An isoleucine in a proline-rich loop stands out at the site studied here on the killer suppression protein HigA from Microcystis. A 74-residue helical minibinder was modeled against this site and mutated in rounds, each starting from the best design so far. All structures and binding effects are computed, and confirming them would take experiments.

Target sequence: MDIVFKEKKFENECNSQRSLKKQYGEKMAKKIRQRLDDLKAVIVLEEMRSLPGRCHELLYNRAGQLSLDLVHPLRLIFEPANIPIPQKADGGIDWKKVTAVVIIGIDDTHD

Starting binder: SRDQRRIARELIELLREPGMTLAAVVEKIRDAGEEYPEHAAFFADLEREIIDHQLGPGKQARELIRVVERKLAQ

Computed backbone of the complex, before any changes:
């Protein structure tokens, strides 16, 4: 899928494995790289269901965002970037139609 | 400038096409910043406004068209 970054600083860090390792340490840098490579490689968001990282929609105050596991307790947070955002009839994200994502950042979602 | 207005019109036409993504819009803005380095600050600010725009579940291309139009009017 196509990837856009919300934060320029995080985009710059992700553009170099050395910068990722320096900022986040080796284990986190490997996980961040793996998740971004998987997101880039899939054609639609639905394909992430069959990959590691427990890709899932967030709830409540984070509804509309998605999470991929990093080093516990941290997550990679992202959103669909299609215009408009593809929705199912019930209002949920239509993962089969999501072809682009915006990377929000790293956070602890407590989920 | 004439170049800023031309790129803004191209972005508006791009946003009217079906199957558009934020990534395609950002790529167009970044390409414009490389083509017109004298306007790099304008295109960098436009990219940030486009990315920072809060889109609801019914996100419509018209909302982003208004962002482009407002930026051009500045």
């Amino acid at each position: 899928m196509d990837i856009v970054f919300k934060e320029k600083k995080f985009e710059n860090e992700c553009n170099s494995q050395r910068s990722l390792k320096k900022q986040y340490g080796e284990k986190m840098a490997k996980k961040i790289r793996q998740r971004l490579d998987d997101l880039k490689a899939v054609i639609v968001l639905e394909e992430m269901r069959s990959l590691p990282g427990r890709c899932h929609e967030l709830l409540y105050n984070r509804a509309g965002q998605l999470s991929l596991d990093l080093v516990h307790p941290l997550r990679l947070i992202f959103e669909p970037a299609n215009i408009p955002i593809p929705q199912k009839a019930d209002g949920g994200i239509d993962w089969k139609k999501v072809t682009a994502v915006v990377i929000i950042g790293i956070d602890d979602t407590h989920d | 400038s004439r170049d800023q207005r031309r790129i803004a019109r191209e972005l508006i036409e791009l946003l009217r096409e079906p199957g558009m993504t934020l990534a395609a819009v950002v790529e167009k803005i970044r390409d414009a910043g490389e083509e017109y380095p004298e306007h790099a600050a304008f295109f960098a600010d436009l990219e940030r406004e486009i990315i920072d725009h809060q889109l609801g579940p019914g996100k419509q291309a018209r909302e982003l068209i208004r962002v482009v139009e407002r930026k051009l009017a500045q």

That isoleucine is the target's I83. In the starting model, binder L64 rested against it, while binder M20 and L22 made backbone hydrogen bonds with target I83 and A81. The binder's second and third helices reached a target strand carrying D2 and V4, and binder R30 lay by the target's charged K8 and E11. Mutations always refer to the binder.

## Round 1: L22N

L22, in helix 2, packed against target A81 and shared a backbone hydrogen bond with it. Assuming the binder acquired L22N, the complex was predicted to be far less stable. No reliable pose emerged. Asparagine can make the same backbone bond, so the likely problem was a polar side chain in a nonpolar spot.

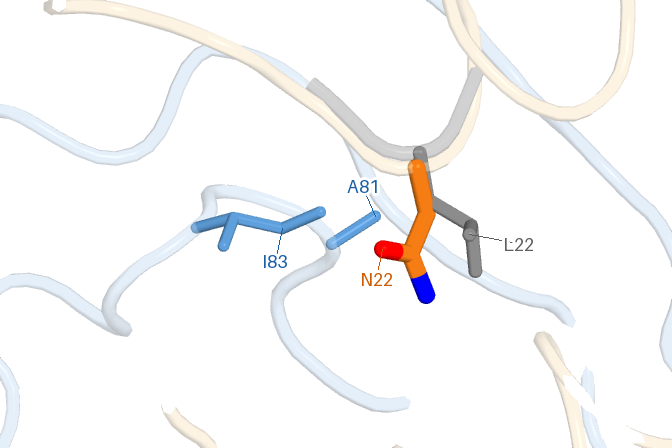
L22N near target A81 and I83, with the old side chain in gray, the new one in orange and target residues in blue. These views use one predicted model apiece and draw its polar contacts as dashes; the text counts only contacts that most of the models share.

## Round 2: A23Y/P57L

A23, in helix 2, sat against target D2, while loop residue P57 had no lasting target contact. Given A23Y/P57L, the variant was expected to bind far more weakly than the starting design. Y23 touched target D2 and V4, and the binder shifted. Its E47 gained a salt bridge with target K8, but its V26, K59 and L64 lost their packing. The bulky ring may have displaced the binder, though P57L could have contributed.

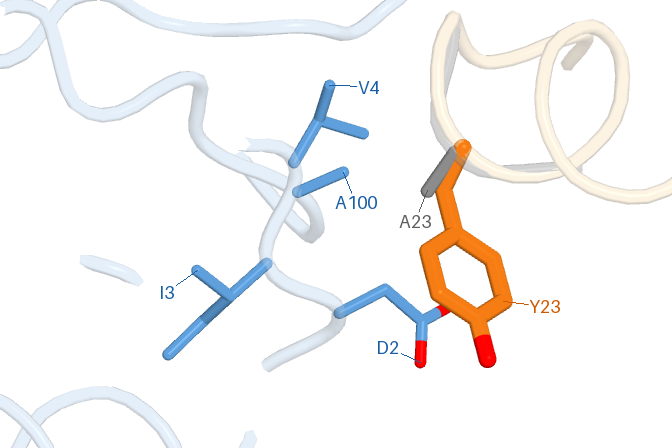
A23Y beside target D2, I3, V4 and A100.

## Round 3: D52E/A61Y

D52, in helix 3, grazed target K6, and A61, in helix 4, grazed target I83. When D52E/A61Y was modeled, the complex was strongly destabilized. Y61 packed against I83, but E52 made no lasting contact and binder K59 left target I85. Either mutation could have been responsible.

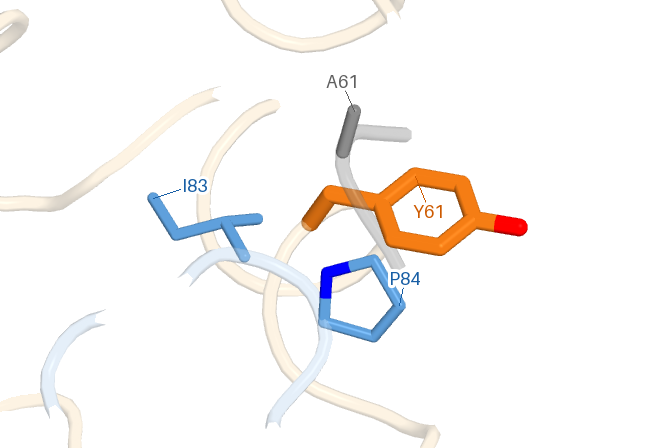
A61Y near target I83 and P84.

## Round 4: A23E

A23E replaced the alanine resting against target D2. With this mutation, the complex was predicted to be much less stable. E23 touched target D2 and V4, bringing its negative charge close to that of D2. Repulsion probably hurt, and the tyrosine result suggested that bulk did too.

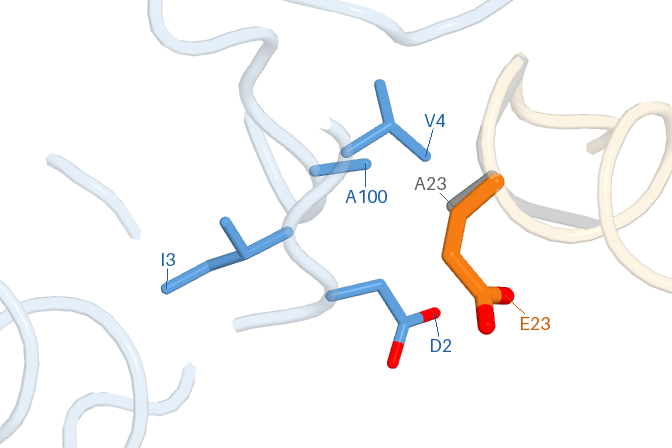
A23E beside target D2, I3, V4 and A100.

## Round 5: R30K/A61L

R30, in helix 2, formed a salt bridge with target E11 near the like-charged K8, and A61 just brushed target I83. Given R30K/A61L, predicted binding fell far short of the starting design. K30 kept the bridge, and L61 still only brushed I83. Binder L22 gained target V102, while binder I51 and K59 lost target K6 and I85. These changes did not reveal which mutation was costly.

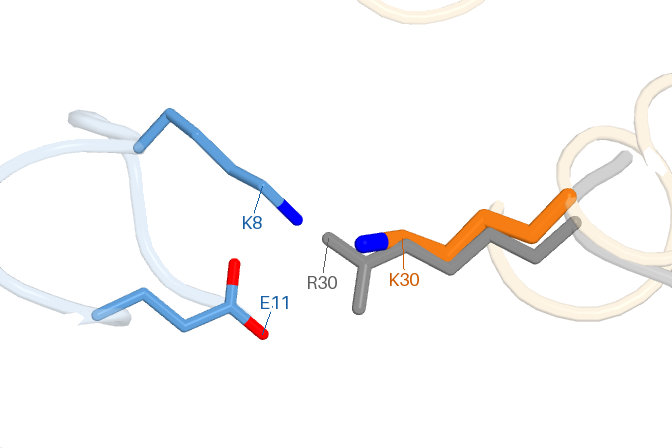
R30K with target K8 and E11.

## Round 6: L15M/A23D

L15, in helix 1, lightly touched target I83, and A23 lay against target D2. When L15M/A23D was modeled, the complex was greatly destabilized. The binder found no dependable pose. Another acid facing D2 was a plausible cause, although the effect of L15M could not be separated.

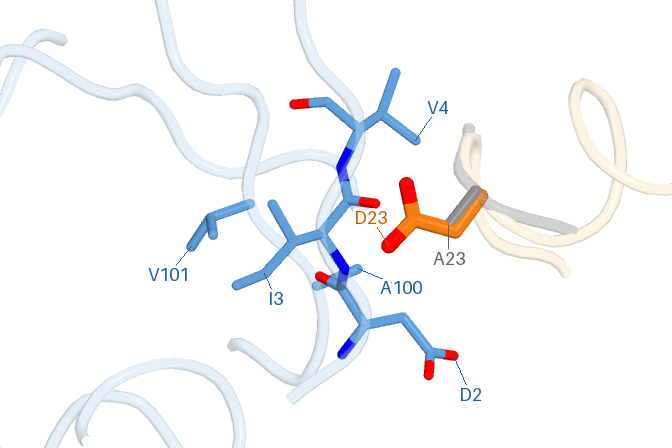
A23D, overlaid on the earlier design's pose, with target D2, I3, V4, A100 and V101.

## Round 7: M20E

M20, in a loop, was hydrogen-bonded to target I83 backbone to backbone. Assuming the binder acquired M20E, the complex was predicted to be less stable. E20 kept the bond, but binder V26 lost target V4. A charge beside nonpolar I83 may have carried some cost in this design.

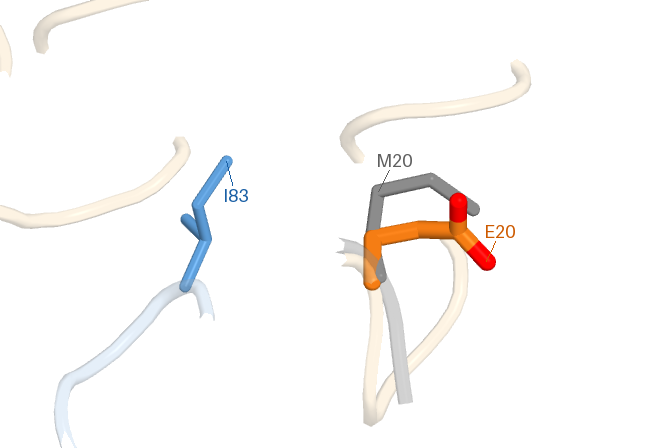
M20E next to target I83.

## Round 8: H53A

H53, in helix 3, had no persistent contact with the target. Given H53A, the variant was expected to surpass the starting design in binding, and it became the best design so far. A53 made no contact either. However, binder L22 gained target V102 and binder Q54 hydrogen-bonded to the backbone of target N82, while binder I51 lost target K6. Alanine favors helices and may have helped helix 3 settle.

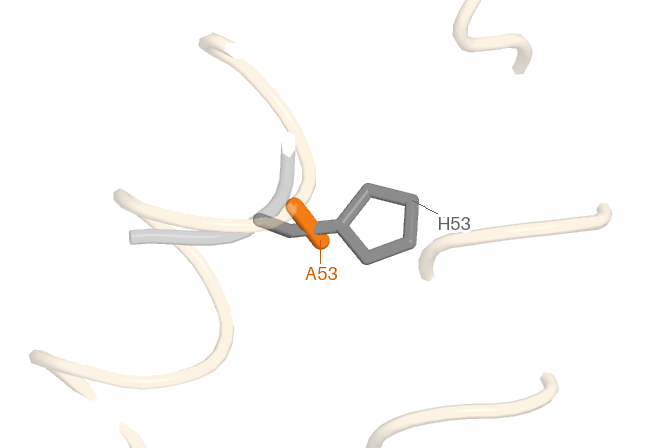
H53A, with no target residue close enough to be drawn.

## Round 9: M20E

M20E was tried again, now with H53A present, at the residue bonded to the backbone of target I83. When it was modeled, the complex was essentially unaffected, and the mutation was not kept. E20 retained the bond, and no other contact was lost. Any cost of glutamate here apparently depended on the rest of the binder.

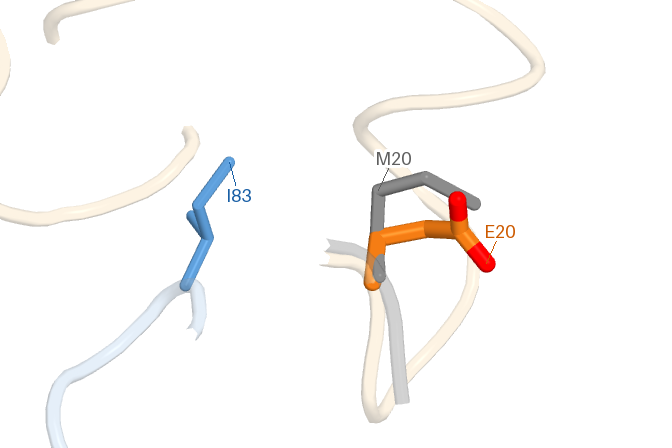
M20E beside target I83.

## Round 10: T21F/E47Q

Loop residue T21 packed against target N82 and A100, and E47, in helix 3, grazed target K8. With T21F/E47Q, the complex was predicted to be far less stable. No trustworthy pose was found. Phenylalanine may have been too large for the threonine's space, or removing the charge near K8 may have mattered.

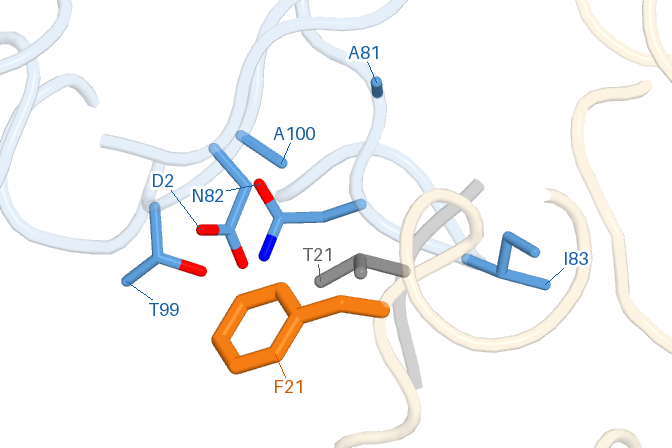
T21F, overlaid on the earlier design's pose, with target D2, A81, N82, I83, T99 and A100.

## Round 11: R30K/Q60D

R30 paired with target E11, and loop residue Q60 brushed target I83 and P84. Given R30K/Q60D, the variant was expected to bind about as well as the best design so far, and it was not adopted. K30 preserved the salt bridge, and D60 brushed only I83. Lysine thus seemed an adequate substitute, casting suspicion on A61L in round 5, though the background differed.

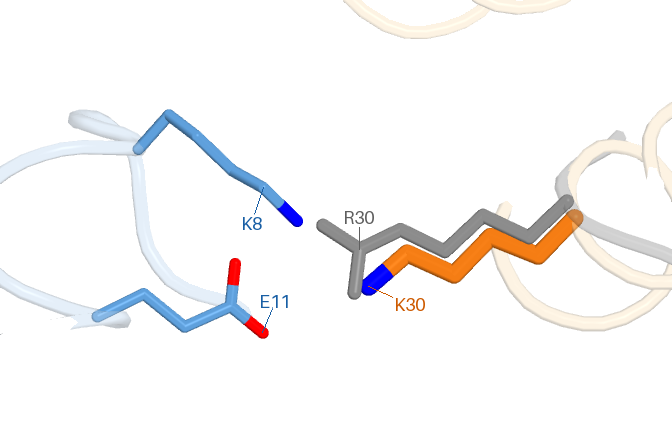
R30K near target K8 and E11.

## Round 12: L15M/Q54N

L15 grazed target I83, and Q54, in helix 3, hydrogen-bonded to the backbone of target N82. When L15M/Q54N was modeled, the complex was strongly destabilized. M15 had no lasting contact, and N54 merely brushed I83. Asparagine was probably too short to reach N82, but L15M may have shared the blame.

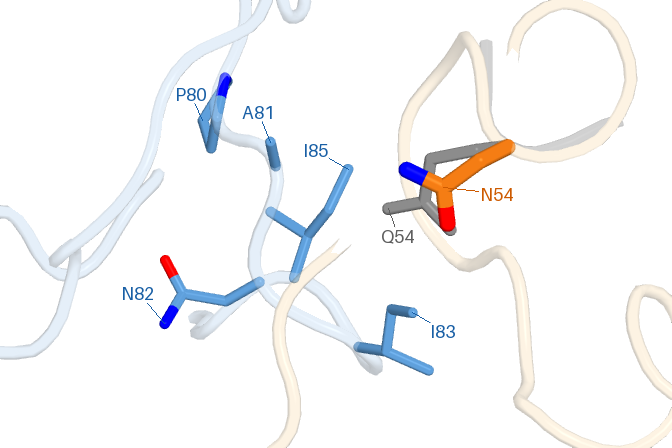
Q54N with target P80, A81, N82, I83 and I85.

## Round 13: M20L/L22Y

M20 and L22 made the backbone bonds to target I83 and A81, and L22 also packed against target V4, A81 and V102. Assuming the binder acquired M20L/L22Y, the complex was predicted to be much less stable. Both bonds survived, and both new side chains touched I83, but Y22 left V4 and V102. Binder Q54 lost its hydrogen bond and binder L55 lost target V102 and I104, although binder I51 regained target K6. Tyrosine likely fitted the leucine's hollow poorly, though M20L was not tested alone.

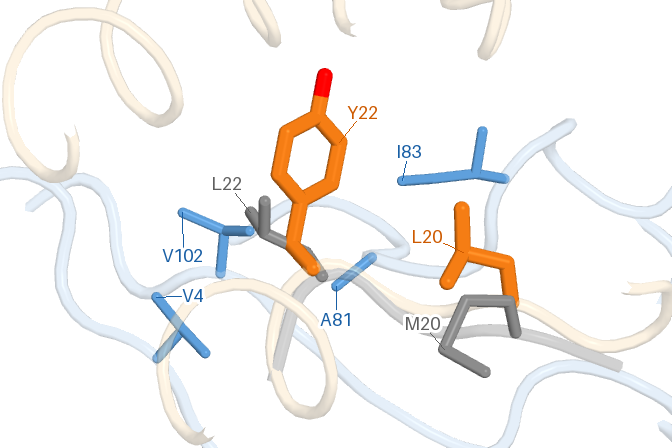
L22Y and M20L with target V4, A81, I83 and V102.

## Round 14: L15V/Q60L

L15 lightly touched target I83, as did Q60, which also brushed target P84. Given L15V/Q60L, predicted binding fell short of the best design so far. Those light contacts persisted, and binder K59 gained target A81. However, binder L22 lost target V102, binder L55 lost target I104, and binder Q54 lost its hydrogen bond. One or both mutations may have subtly altered how the helices sat.

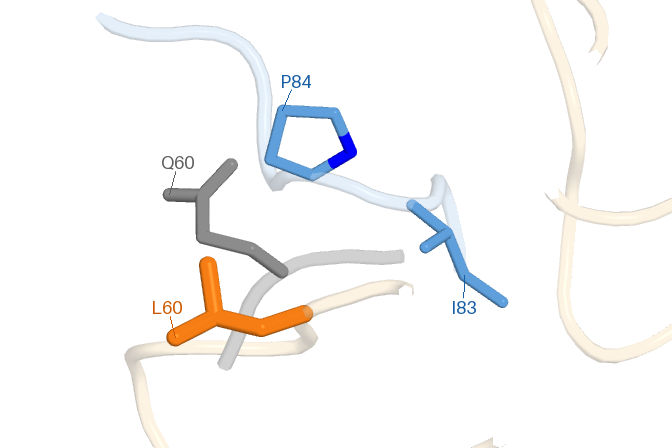
Q60L near target I83 and P84.

## Round 15: R30Q

R30Q removed the positive charge that paired with target E11. When it was modeled, the complex was destabilized. Q30 only grazed target K8 and made no salt bridge. The attraction to E11 apparently outweighed any repulsion from K8.

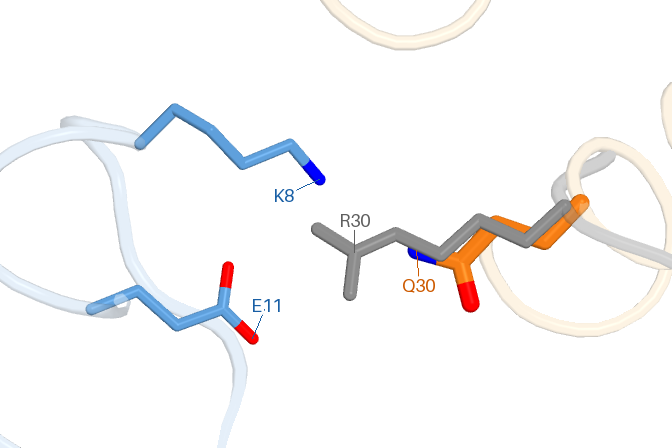
R30Q with target K8 and E11.

## Round 16: A8L/Q54Y/L64M

A8, in helix 1, had no regular target contact, Q54 bonded to the backbone of target N82, and L64, in helix 4, packed against target I83. With A8L/Q54Y/L64M, the complex was predicted to be more stable, making this the best design so far. Y54 hydrogen-bonded to the backbone of target P80 and N82 and lay along P80 through I83. M64 stayed on I83, binder M20 now packed there too, and L8 made no steady contact. Tyrosine's reach and broad ring offered the likeliest explanation, but no variant isolated it.

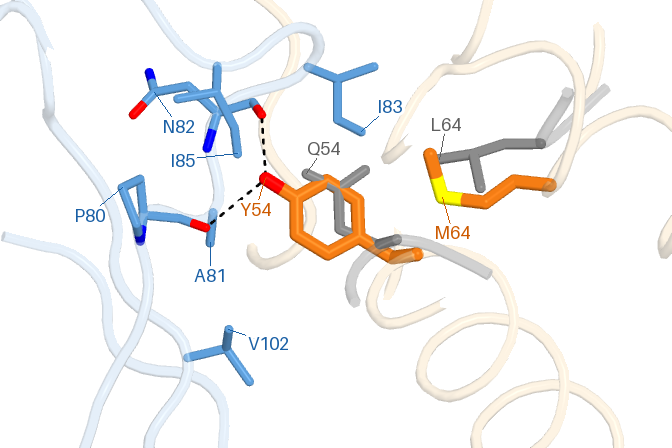
Q54Y and L64M with target P80, A81, N82, I83, I85 and V102.

## Round 17: K59D/M64W

Loop residue K59 formed a salt bridge with target E79 and packed against target I85, while M64 rested on target I83. Given K59D/M64W, the variant was expected to bind more weakly than the best design so far. D59 lost both contacts, W64 remained on I83, and binder L22 lost its packing against target A81. Reversing the charge near E79 probably hurt, and tryptophan's bulk may have as well.

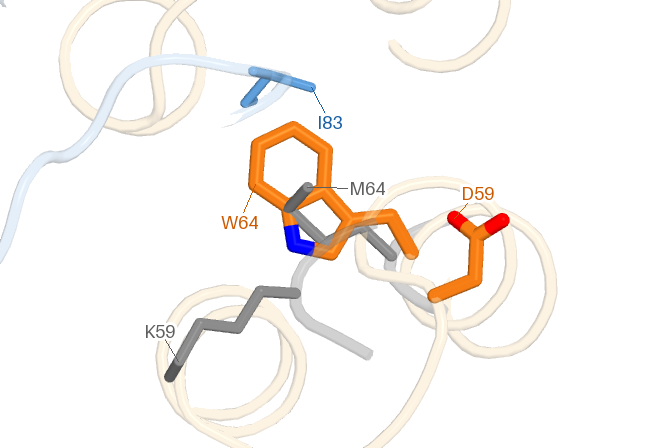
K59D and M64W near target I83, with the old binder overlaid on the new pose.

## Round 18: Q4R/M64L

Q4, in helix 1, had no lasting target contact, and M64 packed against target I83. When Q4R/M64L was modeled, the complex was stabilized, and this became the best design so far. The restored L64 packed against I83, while R4 made no steady contact. The contacts did not explain the gain, but it suggested that methionine had not been essential in round 16.

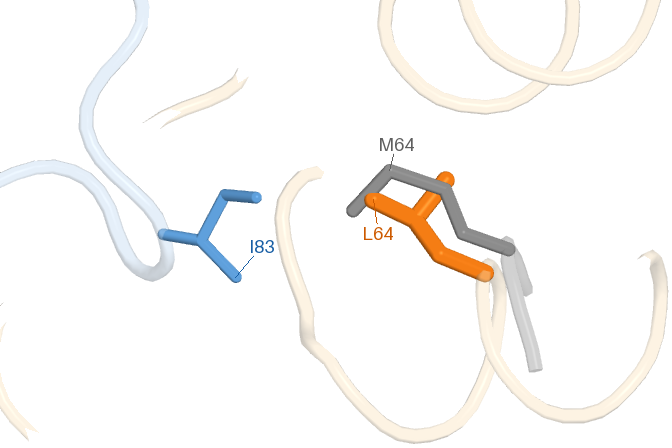
M64L against target I83.

## Round 19: L15S

L15 made only glancing contact with target I83. Assuming the binder acquired L15S, the complex was predicted to be less stable. S15 still grazed I83, but binder L64 lost its packing there. Leucine at 15 may have supported neighboring side chains, consistent with the declines in every variant that replaced it.

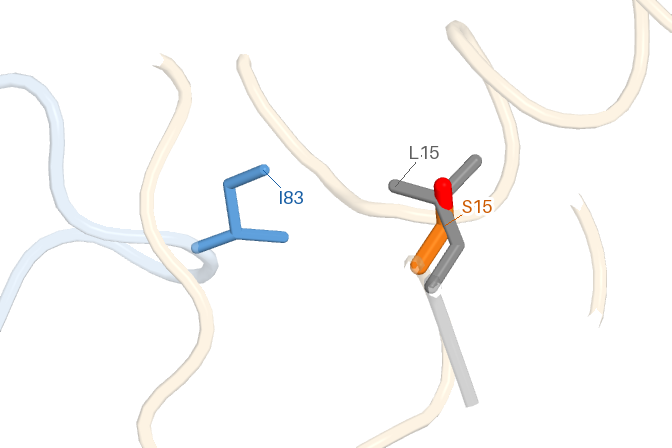
L15S near target I83.

## The final design

The best design overall came from round 18. It carried Q4R/A8L/H53A/Q54Y relative to the start, was predicted to bind far better, and had a confidently modeled interface.

Final binder: SRDRRRILRELIELLREPGMTLAAVVEKIRDAGEEYPEHAAFFADLEREIIDAYLGPGKQARELIRVVERKLAQ

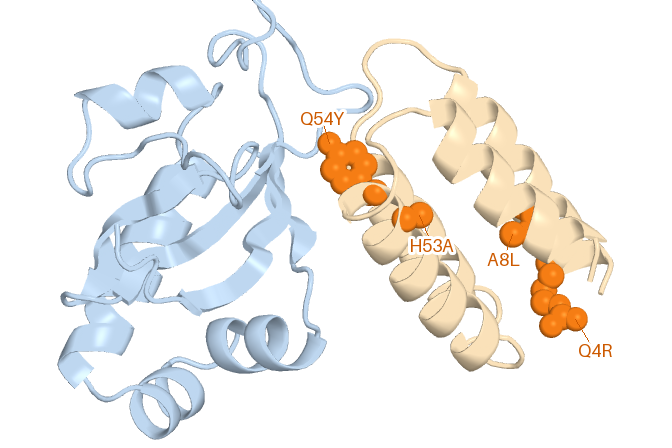
The whole final complex, with the target in pale blue, the binder in pale orange and side chains that differ from the start as orange spheres.

## What the target wants

The predictions favored a binder that covered the target's P80–I85 loop and the neighboring nonpolar strand residues. Binder positions 20 and 22 supplied backbone bonds to target I83 and A81. Leucine suited 22, against target V4, A81 and V102, with binder I51 and L55 extending the nonpolar cover. Tyrosine at 54 offered both packing and hydrogen bonds along the loop. Leucine at 64 rested on I83, apparently supported by leucine at 15, and alanine at 53 helped without direct contact.

At the edges, the models favored positive residues at binder positions 30 and 59, facing target E11 and E79, and small ones at 21 and 23. They argued against acids or bulk opposite target D2, asparagine or tyrosine at 22, and a shorter side chain at 54. Larger residues at 21 and 61 also looked risky, although several of these warnings rested only on paired mutations.